Engineer: The target is a DUF2241 domain-containing protein.

Target sequence: MNGETSLEKLLQSMKPELNDGEYVFVTGIDPMSLPDVEVVGSFKEREGWTVILQRSSADALKLPYSYVCAWITLTVHSSLEAVGLTAAFATALGKAGISCNVMAAYYHDHIFVGVNDAQNAMAVLNALSRQ

Starting nanobody (VHH), numbered sequentially along its chain: EVKLVESGGGLVQPGGSLRLSCAASGRTISTYVAGWYRQTPGKQRDLVAGISDDGYAYYGDSVKGRFTISRDNTKNTVYLQMNSLKPEDTAVYYCAARKASPHSRWSEYYWGQGTQVTVSS

The two are predicted to dock like this:
């Protein structure tokens, strides 16, 4: 399924959704070794795996982290080849003083922001959709 | 150091309007992200509205379409126009400012002391 490529249409139809819970980025563990833990995402790096999971799961596994974040999903389906979407929301969040971590996925883009920025980030992203 | 002083709060009937002002002193806030937050007893401060240094505005869901944030950098002042006020808008309203930065932390905000807005018949 090809995603939407028109920046104007993507921005107008974009609906950010704040997922429940707190999330962390960890390393030093293989995500395939975690059958009883919901892994939100992973990325294989030369140094090992980056794994995104609920904060409570990381605590239970005694995995160290320094960044506690909220997980926001952009519900519009975007093409991996779409031009300008990531720049648009990263710029808007940056103007509001919010650092964001973007994970482009098959169906949606996902954004991770510090937990204390979640309200502001949602308001910024909703304003960007011009609705 | 930035000092923020709010004014314009008060008692208003449902459906009424108020305009809050936030005067900054000590340093210009023209390059800062500014905002309004509100708090009722026993609850955390909620975002009402924010505005970037170049005028990009964003709003909490409960006030969208009724409130308008603006800034006048020549007067070092931020405003909140509140229309169609509801009893649910009753709260202490706080002005806040911080430098526009990709590395934001909650403790880096400068806060005013707050102004009471009460919406009741």
């Amino acid at each position: 399924m090809n995603g939407e490529t028109s920046l104007e249409k993507l921005l107008q139809s974009m609906k950010p959704e704040l997922n429940d819970g707190e999330y962390v980025f960890v390393t030093g563990i293989d995500p395939m070794s975690l059958p009883d833990v919901e892994v939100v995402g992973s990325f294989k790096e030369r140094e090992g795996w980056t794994v995104i999971l609920q904060r409570s799961s990381a605590d239970a596994l005694k995995l160290p982290y320094s960044y506690v974040c909220a997980w926001i999903t952009l519900t519009v389906h975007s093409s991996l080849e779409a031009v300008g979407l990531t720049a648009a929301f990263a710029t808007a969040l940056g103007k509001a003083g919010i650092s964001c971590n973007v994970m482009a996925a098959y169906y949606h883009d996902h954004i991770f922001v510090g937990v204390n920025d979640a309200q502001n980030a949602m308001a910024v992203l909703n304003a960007l959709s011009r609705q | 150091e930035v000092k923020l002083v709010e004014s314009g709060g008060g008692l208003v009937q449902p459906g009424g309007s108020l305009r809050l002002s936030c005067a900054a002193s000590g340093r210009t806030i023209s390059t800062y992200v500014a905002g309004w937050y509100r708090q009722t007893p026993g609850k955390q401060r909620d975002l009402v509205a924010g505005i970037s240094d170049d005028g990009y505005a964003y709003y909490g869901d409960s006030v969208k379409g009724r409130f308008t944030i603006s800034r006048d950098n020549t007067k070092n002042t931020v405003y909140l126009q509140m229309n169609s006020l509801k009893p649910e808008d009753t709260a202490v309203y706080y002005c806040a400012a911080r430098k526009a930065s990709p590395h934001s932390r909650w403790s880096e905000y400068y806060w005013g002391q707050g102004t009471q807005v009460t919406v009741s018949s």

Analyst: The structures are modelled, so every effect on binding is a prediction rather than a measurement.

Engineer: Would R105→G leave the nanobody binding the target any differently from the starting sequence?

Analyst: Yes, it is predicted to bind more strongly. Neither residue at this CDR3 position holds a lasting contact with the target, so the contacts don't explain the gain, though an effect on loop shape is possible. This variant becomes the parent sequence, on which further mutations are built.

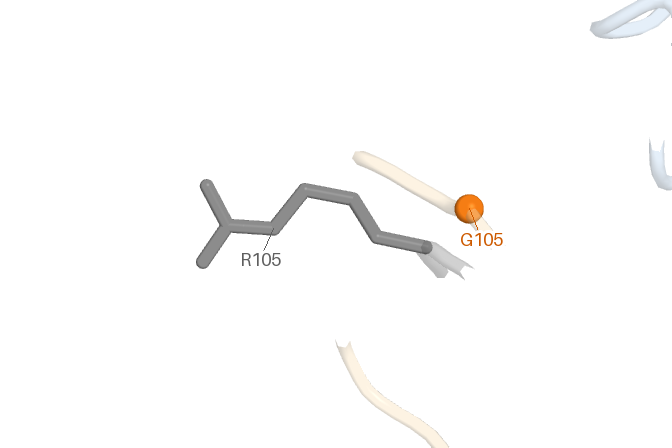
R105→G, with the old side chain gray and the new one orange; target residues, blue in close-ups, are too distant to appear here. In every panel, a dashed line is a polar contact in that particular model; only those that persist from model to model count as bonds in the text.

Engineer: Identify the impact of W106→E on binding strength.

Analyst: Predicted binding strength is essentially unaffected. This swaps a large aromatic side chain in CDR3 for an acidic one, but neither engages the target consistently, which may be why it matters so little. The parent sequence keeps W106.

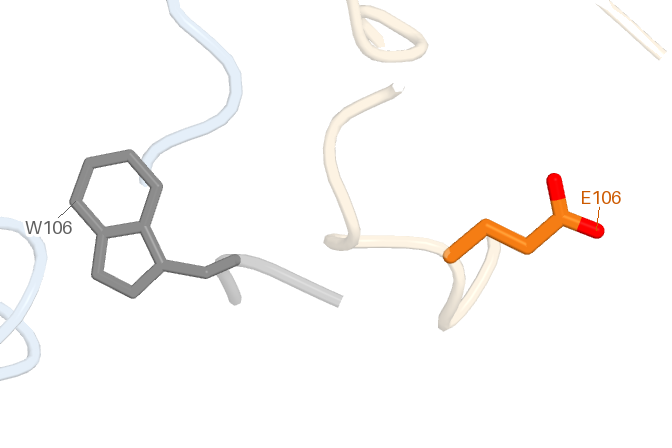
W106→E, with the old binder overlaid on the new pose and no target residue near enough to draw.

Engineer: How does R98→P look for binding?

Analyst: Very poor; predicted binding deteriorates sharply. In CDR3, R98 hydrogen-bonds to the backbone of target A96 and G97 and forms a salt bridge with target D117. Proline offers neither hydrogen-bond donors nor charge, and it restricts the backbone. The variant cannot be placed reliably on the target, so R98 stays.

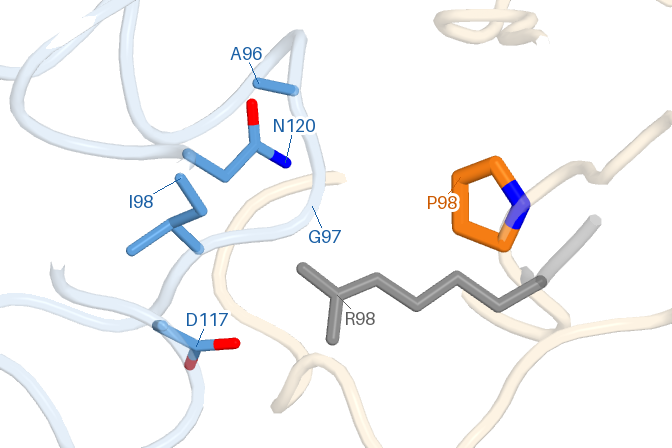
R98→P beside target A96, G97, I98, D117 and N120.

Engineer: If Y109→S went into the binder, would the complex be more or less stable?

Analyst: Far less stable, by prediction. Y109 in CDR3 hydrogen-bonds to target N120. Serine also has a hydroxyl, but probably cannot reach as far or fill the space left by the ring. No dependable binding arrangement emerges, and the tyrosine is kept.

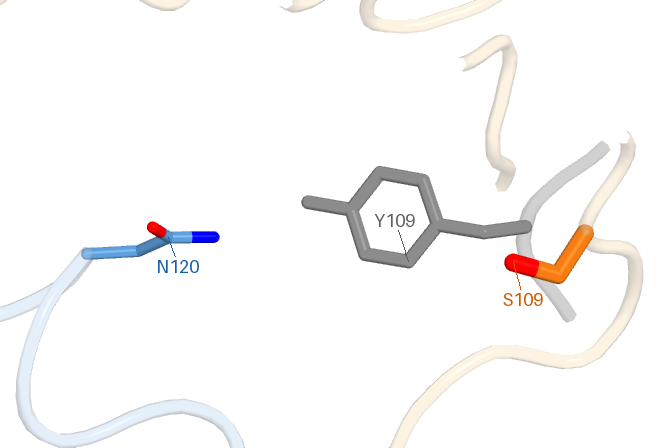
Y109→S beside target N120.

Engineer: Would V33→F make the binder hold the target any differently from the parent sequence?

Analyst: Yes, it is expected to bind much more weakly. V33 in CDR1 rests against target A96, a helix residue with only a methyl side chain. A phenyl ring is probably too bulky for so close an approach, although the variant's placement is too uncertain to show a clash. Valine stays.

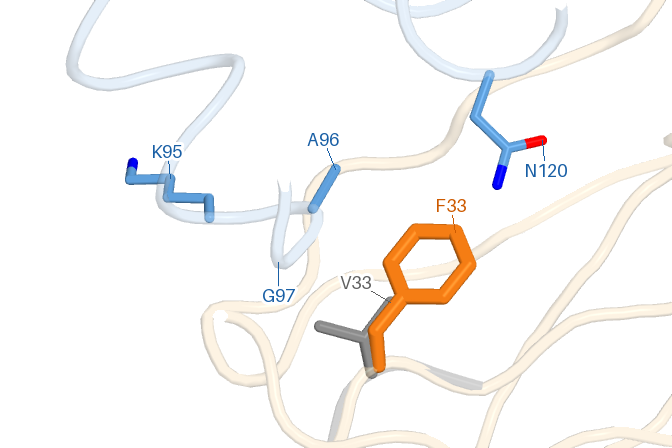
V33→F overlaid on the earlier design's pose, with target K95, A96, G97 and N120.

Engineer: What impact does R98→D have on binding strength?

Analyst: Computed binding strength decreases greatly. Aspartate cannot donate arginine's hydrogen bonds to the target backbone, and it would bring a negative charge toward target D117. Attraction plausibly turns to repulsion. The variant finds no convincing fit and is set aside.

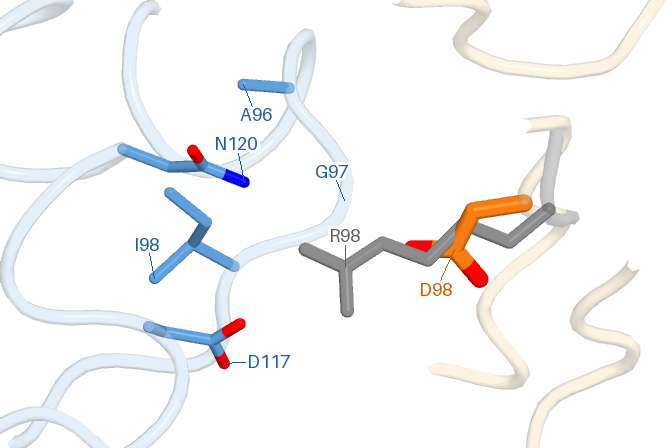
R98→D overlaid on the earlier design's pose, with target A96, G97, I98, D117 and N120.

Engineer: How does binding look with Y58→S?

Analyst: Very poor, with a large predicted loss. The ring of Y58 in CDR2 lies against target A96, A123 and V124, a nonpolar patch formed by helices. Serine is small and polar, so it would presumably leave that patch uncovered. Its complex is poorly defined, and the parent sequence stands.

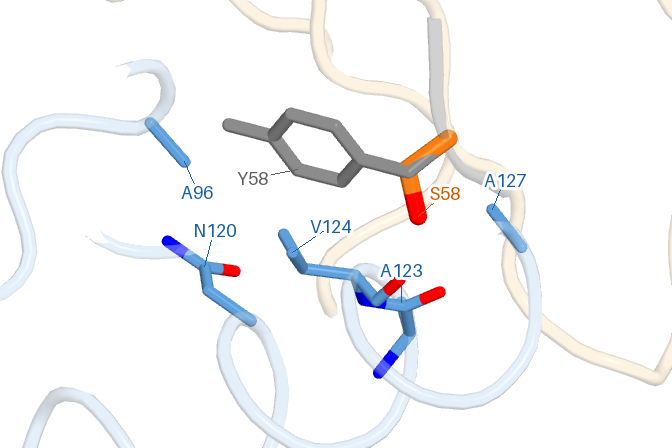
Y58→S overlaid on the earlier design's pose, with target A96, N120, A123, V124 and A127.

Engineer: With S104→A in the binder, would the complex be more or less stable?

Analyst: About equally stable, as modelled. S104 in CDR3 hydrogen-bonds to target D117 in the starting design, but in the parent sequence it only grazes target S99. Alanine makes no persistent contact, which suggests the hydroxyl is dispensable here. The mutation is not carried forward.

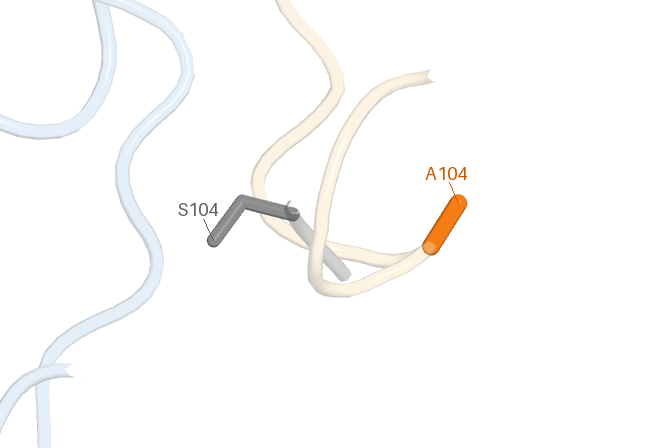
S104→A, with the old binder overlaid on the new pose and no target residue within drawing range.

Engineer: Would S52→E change how tightly the nanobody binds?

Analyst: Yes, it is predicted to bind far more weakly. S52 in CDR2 sits against target K95. Glutamate might seem a natural partner for lysine, but a salt bridge needs room and suitable geometry, and the longer side chain may not fit. No credible bound arrangement appears, so serine stays.

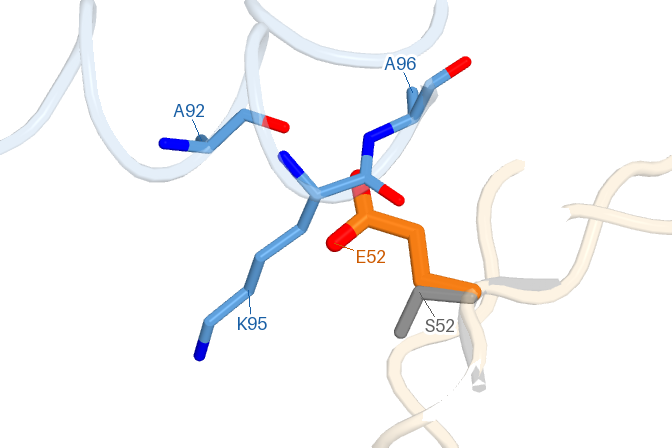
S52→E overlaid on the earlier design's pose, with target A92, K95 and A96.

Engineer: Identify the effect of R98→V on binding strength.

Analyst: Predicted binding strength falls steeply. Valine is short and nonpolar, with no means of replacing arginine's bonds to target D117 or the backbone of target A96 and G97. That loss is the likely cause, though where the variant would sit is unclear. It is dropped.

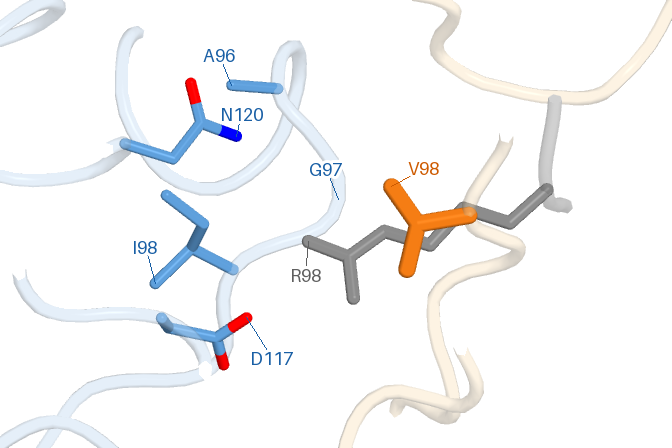
R98→V near target A96, G97, I98, D117 and N120.

Engineer: How does S52→Q look for binding?

Analyst: Very poor; modelled binding deteriorates badly. Serine's contact with target K95 gives way to an uncertain placement of the whole binder. Glutamine is about the size of glutamate but neutral, so the two results point to bulk more than charge. The parent sequence keeps S52.

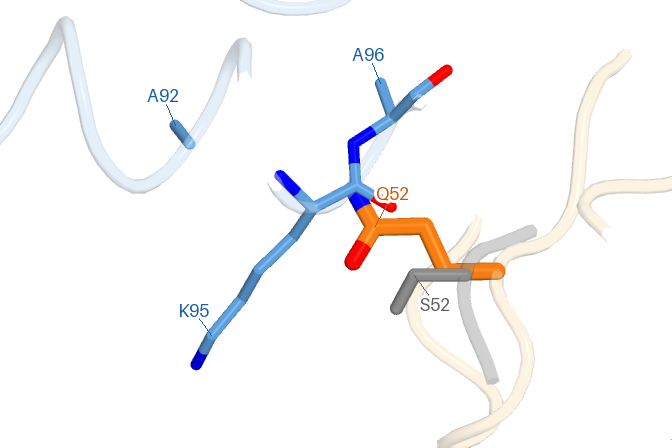
S52→Q beside target A92, K95 and A96.

Engineer: If G105→Y went in, would the complex gain or lose stability?

Analyst: It is predicted to lose stability. Like glycine, the tyrosine has no regular partner on the target. Elsewhere, binder K64 comes to rest against target R130, while binder R98 loses its hydrogen bond to the backbone of target G97. The mutation may disturb CDR3 indirectly, and glycine is retained.

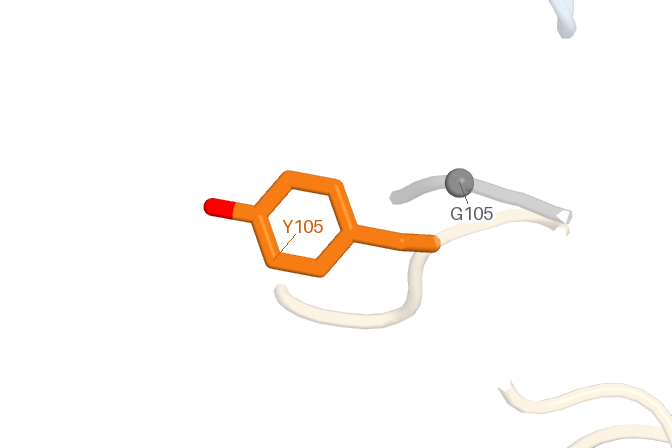
G105→Y, with no target residue close enough to show.

Engineer: Would R98→I leave binding any different from that of the parent sequence?

Analyst: Yes, far weaker in the prediction, with no trustworthy position on the target. Isoleucine supplies hydrophobic bulk where target D117 and the nearby backbone oxygens offer polar partners. Together with proline, aspartate and valine, it suggests that the site depends on arginine's reach, charge and hydrogen bonding. R98 remains.

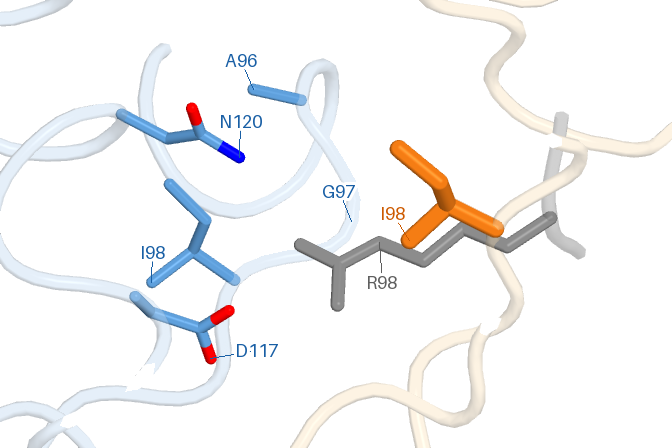
R98→I alongside target A96, G97, I98, D117 and N120.

Engineer: What does G105→A do to binding strength?

Analyst: Computed binding strength decreases. Alanine adds only a methyl group, and neither residue maintains contact with the target, so the contacts give no explanation. The two may favor different local backbone shapes. The parent sequence keeps glycine.

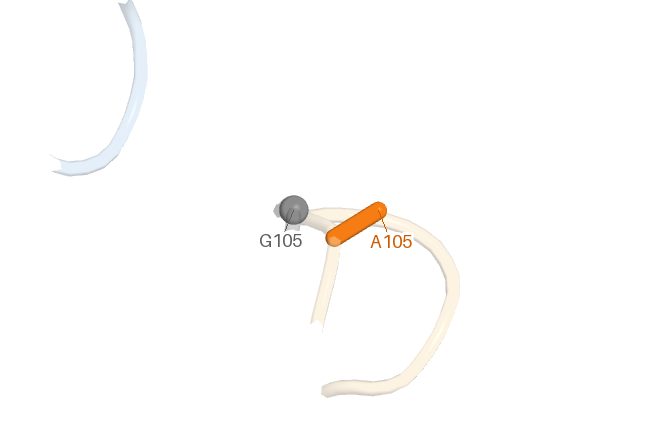
G105→A, with no target residue near enough to include.

Engineer: How does Y58→W look for binding?

Analyst: Promising: predicted binding improves. Tryptophan still covers target A96, A123 and V124, and adds a hydrogen bond to target N120. Meanwhile binder Y109 loses its own bond to that asparagine, and binder K64 meets target R130. Set beside the serine result, this suggests the patch suits a broad aromatic face, with the indole NH as a useful donor. W58 joins G105 in the parent sequence.

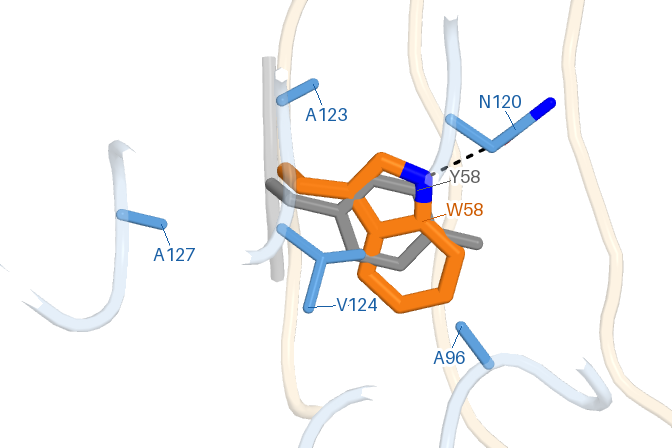
Y58→W beside target A96, N120, A123, V124 and A127.

Engineer: If D54→S went into the binder, would the complex be more or less stable?

Analyst: More stable, by prediction. D54 in CDR2 forms a salt bridge with target K95, whereas serine has no lasting contact, and the binder shifts on the target. Binder S52 stops leaning on target K95, instead hydrogen-bonding to its backbone and touching target A96, while binder Y56 settles against that lysine. Binder V33 loses contact with target A96, as does binder W58 with target A123.

A salt bridge can be worth little when water competes for both charges, so the new seating may outweigh its loss. S54 enters the parent sequence.

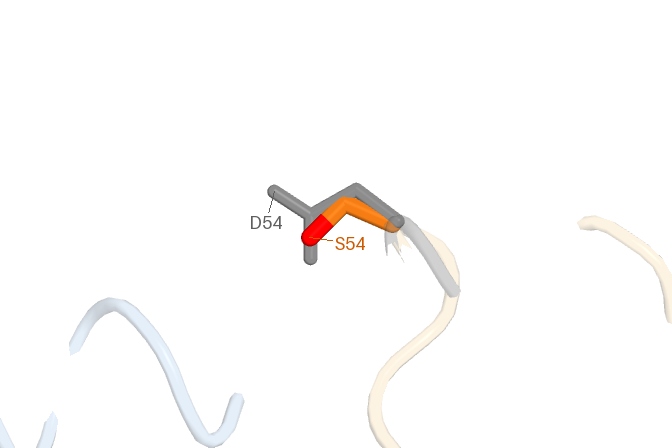
D54→S, with the old binder overlaid on the new pose and no target residue close enough to draw.

Engineer: Would Y56→L leave the nanobody binding any differently from that parent sequence?

Analyst: Yes, it is expected to bind more weakly. Y56 in CDR2 lies across target K95 and A96, while leucine reaches only the lysine. Binder S52 also loses its hydrogen bond to that lysine's backbone. The flat ring probably covers more of the helix and helps position the loop, so tyrosine stays.

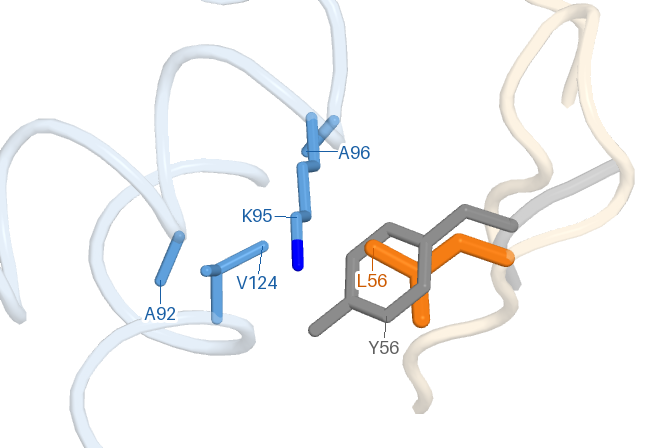
Y56→L beside target A92, K95, A96 and V124.

Engineer: Identify the impact of G105→P on binding strength.

Analyst: Predicted binding strength is about the same. Proline touches target Y67, a contact glycine lacks, without a net gain. Glycine and proline are both common in turns, so a preference for a particular bend could explain why arginine, tyrosine and alanine fare worse. The parent sequence is unchanged.

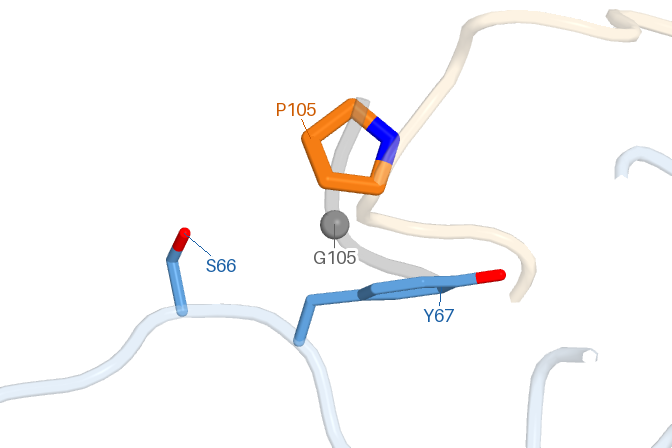
G105→P beside target S66 and Y67.

Engineer: Which variant ranks best overall?

Analyst: The one carrying R105→G + Y58→W + D54→S. It is predicted to bind far better than the starting design, with moderate confidence in the modelled interface.

Its sequence is: EVKLVESGGGLVQPGGSLRLSCAASGRTISTYVAGWYRQTPGKQRDLVAGISDSGYAWYGDSVKGRFTISRDNTKNTVYLQMNSLKPEDTAVYYCAARKASPHSGWSEYYWGQGTQVTVSS

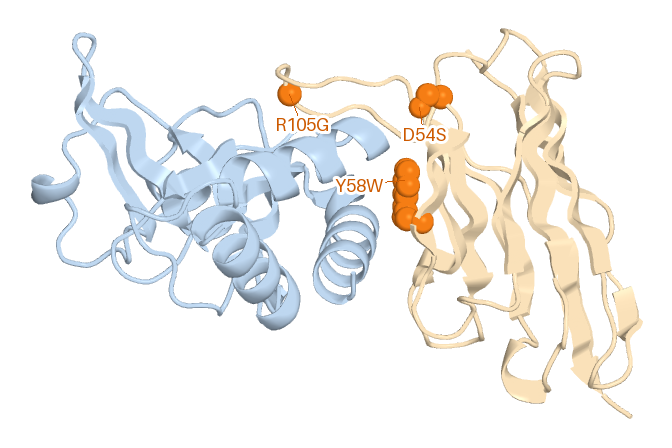
The whole final complex, with the target pale blue, the binder pale orange and the side chains that differ from the start as orange spheres.

Engineer: What does this target want from a binder?

Analyst: The predictions favor polar anchors in CDR3 and aromatic cover from CDR2. Binder position 98 calls for arginine, which in the final model pairs with target D117 and hydrogen-bonds to the backbone of target G97. Binder position 109 favors tyrosine over serine, ending up against target N116 and bonded to target D117. In CDR2, tryptophan at 58 covers target A96 and V124 while bonding to target N120, and tyrosine at 56 spans target K95 and A96.

Small side chains are favored around those rings: valine at binder position 33, and serine at 52 and 54. Binder position 105 does best with glycine or proline, probably for loop shape. The modelled interface also includes framework Y37, R45 and L47 along target Q119 and N120, framework D61 paired with target R130, binder P102 bonded through its backbone to target S99, and binder W106 against target V68, though no variant tests those contacts directly.

The predictions argue against replacing binder R98, shrinking the aromatics at 56, 58 or 109, or adding bulk at 33 or 52. They also give no reason to chase target K95 with a negative charge, since serine outranks the acidic residue at both binder positions 52 and 54.